The target is a cupin type-2 domain-containing protein.

Target sequence: MEIMKEKLSDAIKIQEKSIVSRQIIKKPSGNITLFAFDKDESLTEHTSPYEALVQIVKGRMTVTIGGNTFQVEEGEIILLPPNIPHGLVALEQTVMLLTMIK

Starting nanobody sequence: QWQLVESGGGLVQAGGSLRLSCTASGFTFIIDRMGWYRQTAGNEREWVAFITRGGITHYADSVKGRFTISRDNAKNTVYLQMNSLKPEDTAVYYCAAHAVVTSGNYKKWQRYWGQGTPVTVSS

Backbone model:
């Protein structure tokens, strides 16, 4: 069943000692994925040939891009450039939306 | 019943080497990656290195060039070769495994910890 309307903070549940993702849209042209991180959980991504947009829906995230470190908070975005390694660490329980355009 | 069994810690002089190992057993789902964290008294656990199921390695800047992580997929074992050890490397080293479960459009990465193996680097 296709989901027409949800509050993003309710669309995925933060779970202890884990990261959970929910794929909202998946197409050859890109994807939109919602992530829920427990505090201190981290996800090291492969280098991607595509740009990605991280939007913080709730919480606070440390984002490392090519050795540079940024804190991204609720209501903020950060662009992840292609072909540069990046890392994500939740500073508290965090919900984020990841958009990738291919 | 899942287990992460660590070995290889101990006392070593500065400039020396140690090799840590961690064997995962009893997991009923795919282990996406394994790695090492370390912790000194009064501080949070610090990430050190990890290796993915496909053999891709990542290292913290503080250990890059000195530590090497490797994996034996047949044994579900990861190794951390620690060379050119410094007193600052003194810590309890924890094995970590991230297991992944996929269900429909959901995916979950669950982190599991070993009990830790102490490493002391004397000057």
């Amino acid at each position: 069943m296709e989901i027409m309307k949800e509050k993003l903070s309710d669309a995925i549940k933060i779970q202890e000692k884990s990261i959970v993702s929910r794929q909202i849209i998946k197409k050859p042209s890109g994807n939109i994925t919602l992530f829920a991180f427990d505090k201190d959980e981290s996800l090291t991504e492969h280098t991607s040939p595509y740009e990605a947009l991280v939007q913080i829906v709730k919480g606070r995230m440390t984002v490392t891009i090519g050795g540079n470190t940024f804190q991204v908070e609720e209501g903020e975005i950060i662009l992840l450039p292609p072909n540069i390694p990046h890392g994500l660490v939740a500073l508290e329980q965090t919900v984020m939306l990841l958009t990738m355009i291919k | 019943q899942w287990q992460l069994v660590e070995s290889g810690g101990g006392l070593v002089q500065a400039g020396g080497s140690l090799r840590l190992s961690c064997t995962a057993s009893g997991f009923t789902f795919i282990i996406d990656r394994m790695g090492w964290y370390r912790q000194t008294a009064g501080n949070e656990r610090e990430w050190v290195a990890f290796i993915t199921r496909g053999g891709i390695t990542h290292y913290a800047d503080s250990v890059k060039g000195r530590f090497t992580i490797s994996r034996d997929n047949a044994k579900n074992t990861v190794y951390l070769q620690m060379n050119s050890l410094k007193p600052e490397d003194t810590a309890v080293y924890y094995c970590a495994a991230h297991a992944v479960v996929t269900s429909g459009n959901y995916k979950k990465w669950q982190r599991y910890w070993g009990q830790g193996t102490p490493v002391t680097v004397s000057s």

Every structure and every effect on binding described here is a computed prediction, plausible but not measured.

The first mutant, N105D/K107P, is predicted to weaken binding relative to the starting nanobody, which remains the template (the best design so far). Both positions lie in CDR3 and form backbone hydrogen bonds with a target strand, N105 to target Q23 and K107 to target S21. The mutant cannot be placed reliably on the target. The mutations may disturb this pairing, but their effects cannot be separated here.

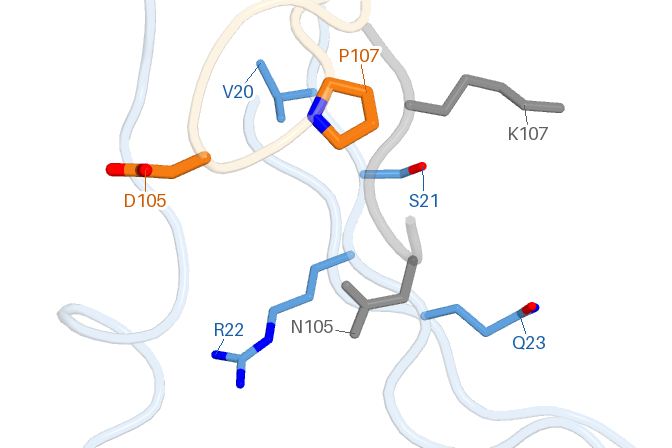
N105D/K107P laid onto the template's pose, with old side chains in gray, new ones in orange, and target V20, S21, R22 and Q23 in blue. These views use one predicted model apiece and draw its polar contacts as dashes; some don't hold up in repeat predictions, and the text doesn't count them.

Y106N is computed to be unfavorable. In the template, this CDR3 tyrosine lies against target R22 and hydrogen-bonds to it, whereas with asparagine no dependable binding mode emerges. An aromatic ring offers arginine a broad surface, which a short polar amide probably cannot replace.

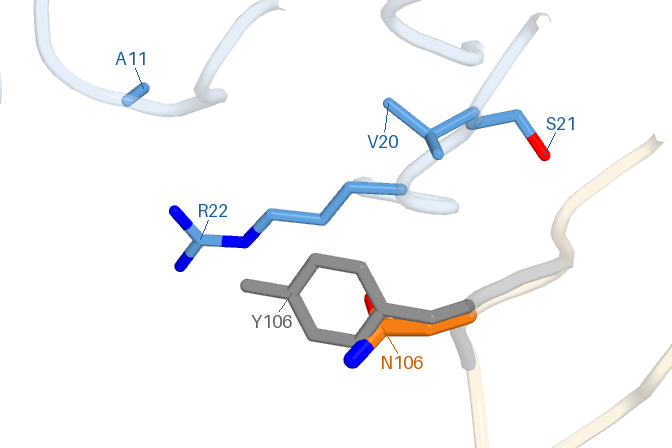
Y106N beside target A11, V20, S21 and R22.

W109Q, also in CDR3, is predicted to weaken binding. The tryptophan pairs its backbone with target I19 and rests against target I19, S21 and F35. With glutamine, the nanobody's placement becomes uncertain. Glutamine could make the same backbone bond, so the likely loss is the large ring covering this mostly nonpolar patch.

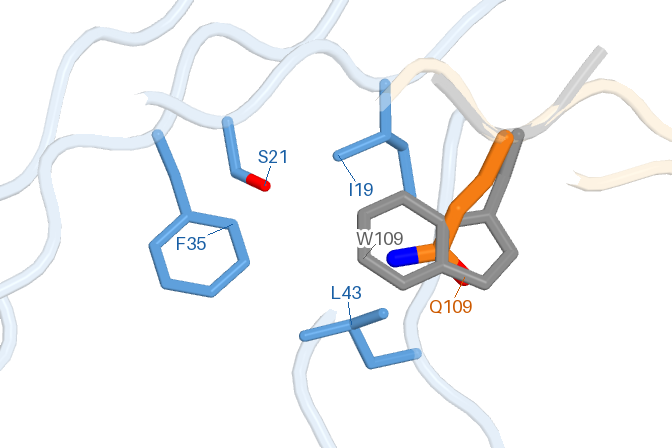
W109Q with target I19, S21, F35 and L43.

H58T/R111Y is predicted to strengthen binding greatly, and the mutant becomes the template. In CDR2, H58 only grazes target T44 and E45, and T58 makes no lasting contact. In CDR3, R111 has a backbone hydrogen bond with target K17 and a salt bridge with target E41, while Y111 merely brushes E41. Elsewhere, binder R33 gains a hydrogen bond to target S42, and binder Q110 loses its bond to the backbone of target K17. These contacts do not readily explain so large a gain, and neither mutation can be credited alone.

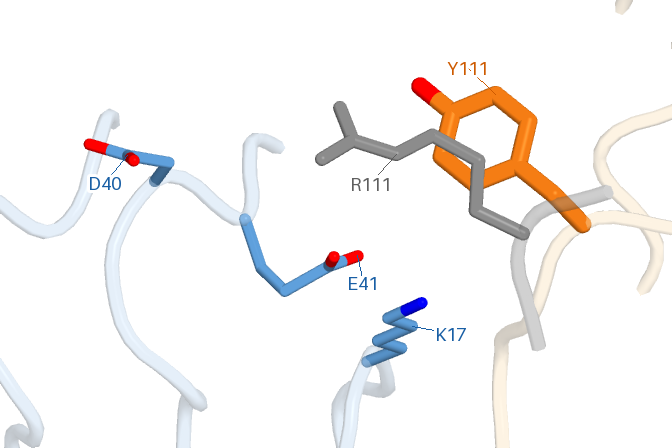
R111Y near target K17, D40 and E41.

N105Y/W109S is computed to be strongly unfavorable. In the new template, N105 bonds to the backbone of target Q23, while W109 pairs with target I19 and covers it along with target S21, F35 and L43. The mutant has no trustworthy docked structure. Serine would leave that patch largely bare, in keeping with W109Q, although N105Y may add to the damage.

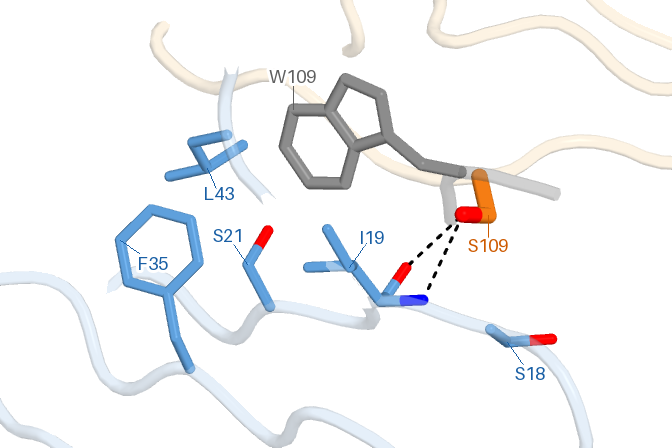
W109S with target S18, I19, S21, F35 and L43.

On its own, K107P is predicted to weaken binding sharply. The lysine's backbone pairs with that of target S21, and with proline the complex is no longer modelled with confidence. Proline restricts the backbone, lacks an amide hydrogen and removes a long, charged side chain, any of which could unsettle CDR3 along the target strand.

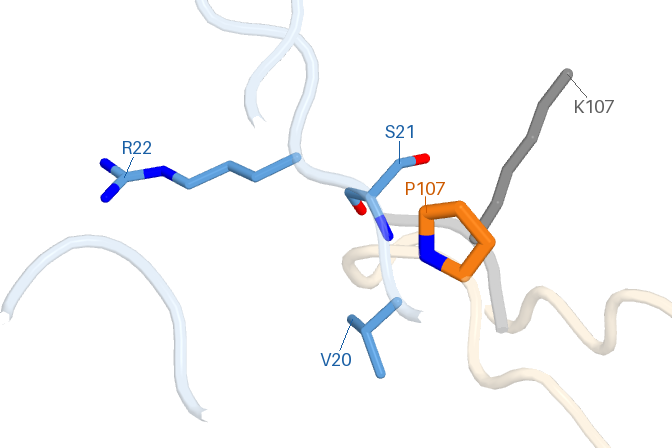
K107P laid onto the template's pose, next to target V20, S21 and R22.

The double mutant Y106R/Y111G is computed to be highly unfavorable. R106 still lies against target R22, but it loses the tyrosine's hydrogen bond and brings positive charges close together. G111 trades a light touch on target E41 for a backbone hydrogen bond with target K17, and the nanobody shifts on the target. Repulsion from R22 is a plausible cause, though the flexible glycine may also contribute.

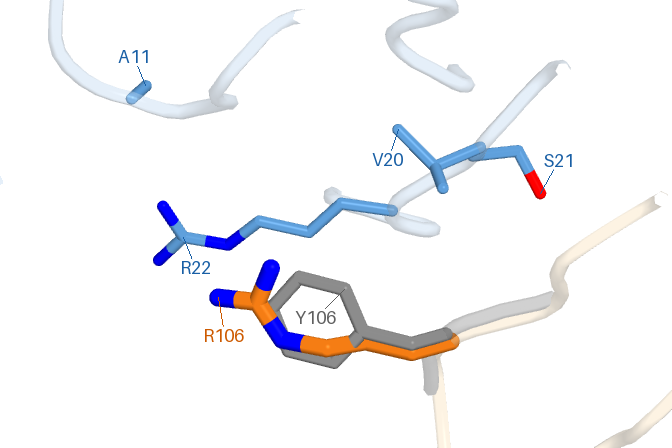
Y106R beside target A11, V20, S21 and R22.

R33E, a charge reversal in CDR1, is predicted to weaken binding greatly. The arginine hydrogen-bonds to target S42 and T44, whereas the glutamate bonds to target H46 instead. The new bond apparently does not make up for the old ones. A negative charge may also be a poor match for a stretch of target that carries E41 and E45.

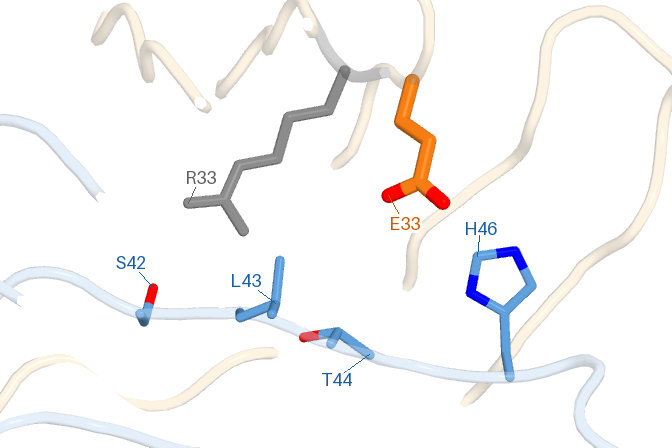
R33E with target S42, L43, T44 and H46.

For R33K/K107D, the computed effect is very unfavorable. The template's R33 bonds to target S42 and T44 and its K107 pairs with target S21, but the mutant finds no convincing position. Lysine keeps the charge at 33 without arginine's branched hydrogen-bonding group, while aspartate reverses the charge at 107 and tends to suit strands poorly. Either could be responsible.

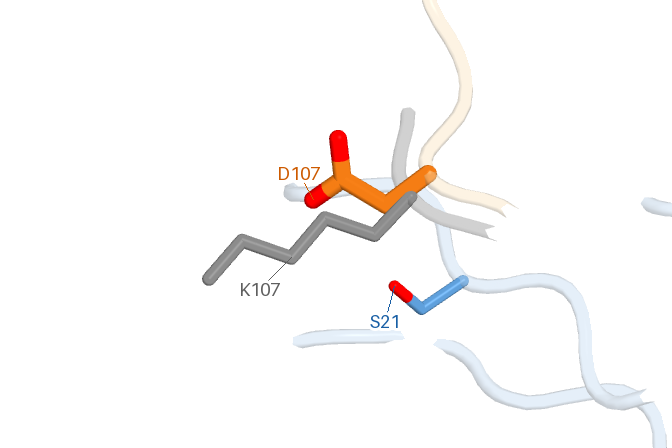
K107D opposite target S21.

K107V is predicted to weaken binding by a wide margin. The template's contact here is the backbone pairing with target S21, and the valine mutant cannot be docked with any certainty. Valine retains an amide hydrogen and usually favors strands, so the contacts do not explain this result. Taken with K107P, it suggests that the lysine side chain itself matters, perhaps through its length or charge.

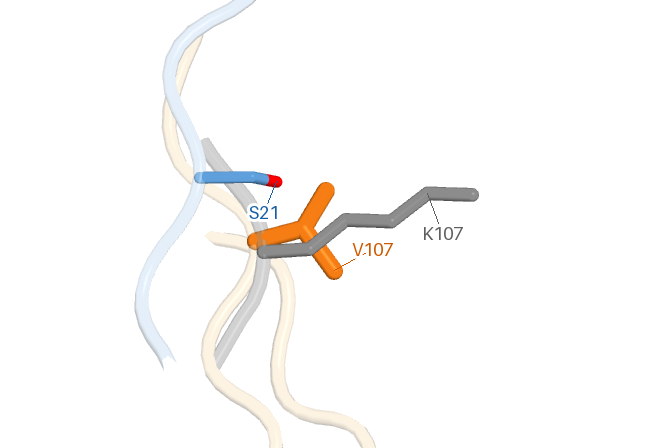
K107V opposite target S21.

H98F is computed to be favorable and joins H58T/R111Y in the template. Near the start of CDR3, the histidine only skims target E41 and S42, while the phenylalanine settles against target I19. This probably extends the nonpolar contact that binder W109 already makes with I19. Meanwhile, the hydrogen bond from binder R33 moves from the side chain of target S42 to its backbone.

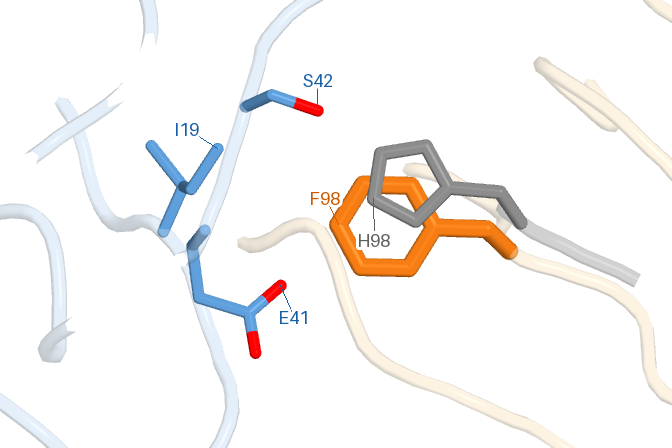
H98F with target I19, E41 and S42.

R33Q/Y106M is predicted to weaken binding severely. In the template, R33 bonds to the backbone of target S42, and Y106 leans on and bonds to target R22. No reliable complex is obtained for the mutant. Losing the arginine and losing the aromatic ring both echo earlier unfavorable mutations, but the share of each is unknown.

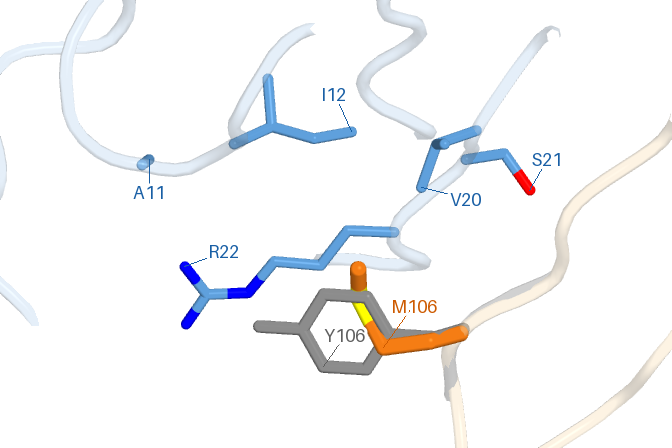
Y106M beside target A11, I12, V20, S21 and R22.

Together, F98G/Y111S are computed to be strongly unfavorable. The template's F98 sits against target I19, and its Y111 lightly touches target K17 and E41. Without these rings, the nanobody's position is poorly defined. Glycine gives up the nonpolar contact with I19, and both small residues may loosen CDR3, so the loss cannot be assigned to just one.

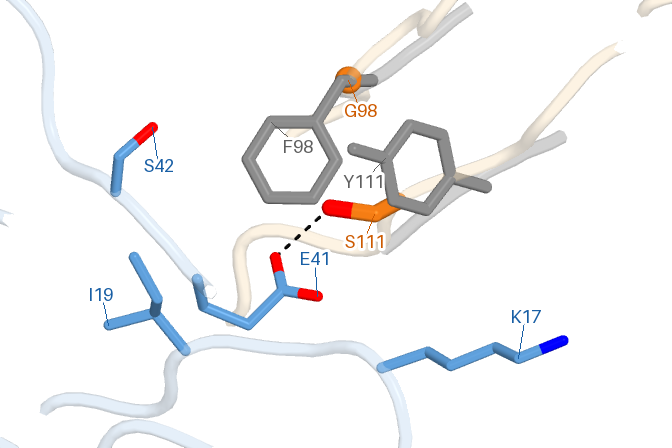
F98G/Y111S with target K17, I19, E41 and S42.

Y106F is predicted to leave binding about unchanged, and the template keeps its tyrosine. Phenylalanine lies against target R22 as tyrosine does, but without the hydrogen bond. Set beside Y106N, this suggests that the ring does most of the work and the hydroxyl is dispensable.

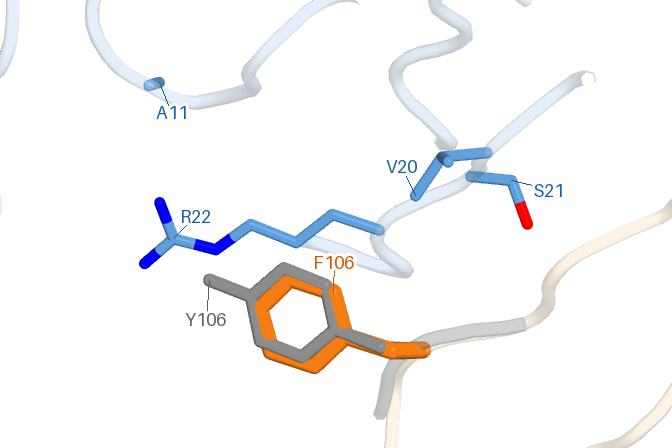
Y106F beside target A11, V20, S21 and R22.

In CDR2, T58Y is predicted to strengthen binding, and it is carried into the template. Threonine has no persistent contact with the target, whereas the longer tyrosine just reaches target E45. It may add a little surface at the rim of the interface, but so faint a contact hardly explains the gain.

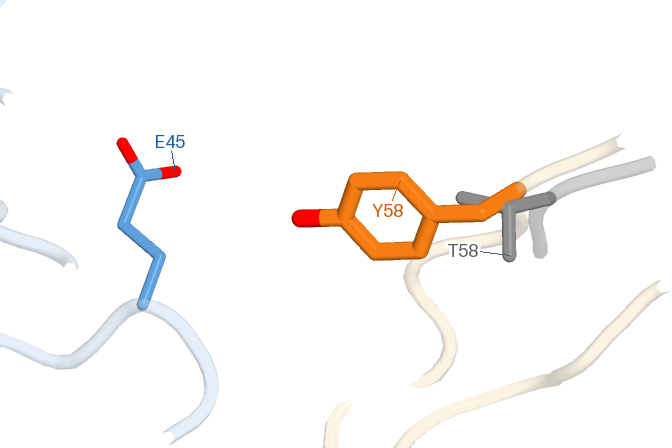
T58Y near target E45.

Made on this template, K107P is again computed to be highly unfavorable. K107 still pairs with the backbone of target S21, and proline once more leaves the binding mode unresolved. The gains at binder positions 58 and 98 do not appear to relieve the dependence on this part of CDR3.

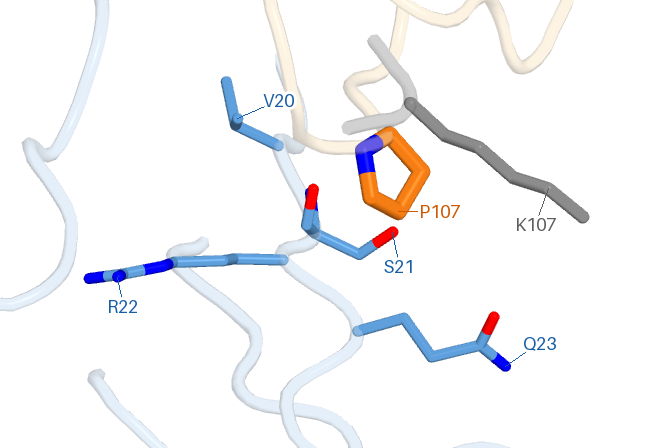
K107P laid onto the template's pose, alongside target V20, S21, R22 and Q23.

F98R is predicted to weaken binding, so the phenylalanine stays. The arginine gives up the contact with target I19 and hydrogen-bonds to the backbone of target S42. Binder R33 gains a hydrogen bond to target T44 but no longer rests against it. Since phenylalanine outperforms both histidine and arginine here, covering I19 seems to be worth more than added polar contacts.

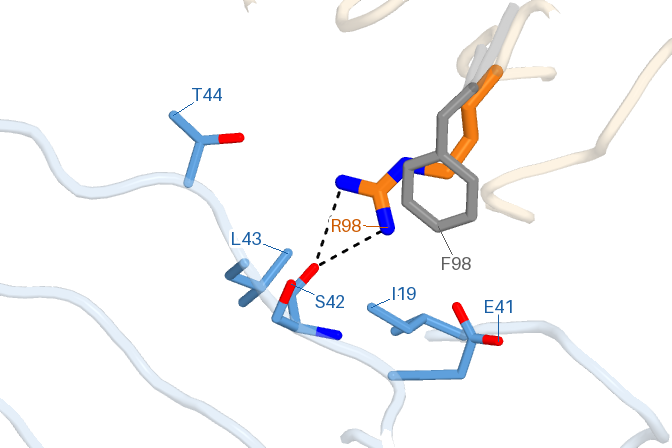
F98R with target I19, E41, S42, L43 and T44.

The best design overall is the starting nanobody with H58Y/H98F/R111Y. Together these mutations are predicted to strengthen binding greatly, and the interface is modelled with confidence.

Final sequence: QWQLVESGGGLVQAGGSLRLSCTASGFTFIIDRMGWYRQTAGNEREWVAFITRGGITYYADSVKGRFTISRDNAKNTVYLQMNSLKPEDTAVYYCAAFAVVTSGNYKKWQYYWGQGTPVTVSS

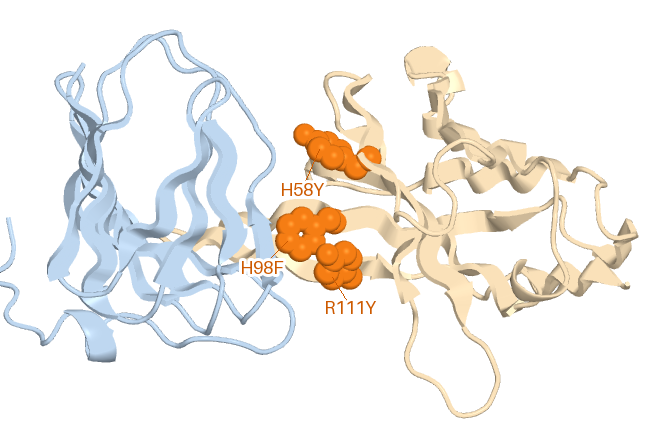
The whole final complex, with the target in pale blue, the binder in pale orange and side chains that differ from the start as orange spheres.

The predictions favor a binder whose CDR3 runs along the target strand from I19 to Q23, with the backbones of binder N105, K107 and W109 paired to target Q23, S21 and I19, respectively. On that frame they favor an aromatic ring at 106, tyrosine or phenylalanine, against target R22, and lysine at 107. Tryptophan at 109 covers target I19, S21, F35 and L43, and phenylalanine at 98 adds nonpolar contact with I19. Binder K108 bonds to target Q15 and lies against target S18 and V20, but it is never mutated and binder N105 is never mutated alone, so their side-chain preferences remain open.

Beside target S42 and T44, the predictions favor arginine at binder position 33, with binder T52 also resting against T44. Tyrosines at 58 and 111 belong to the best design despite their light contacts, though only the one at 58 is tested in isolation. The predictions argue against proline or valine at 107, a nonaromatic residue at 106, a smaller polar residue at 109, a negative charge at 33, and trading the ring at 98 for a hydrogen bond.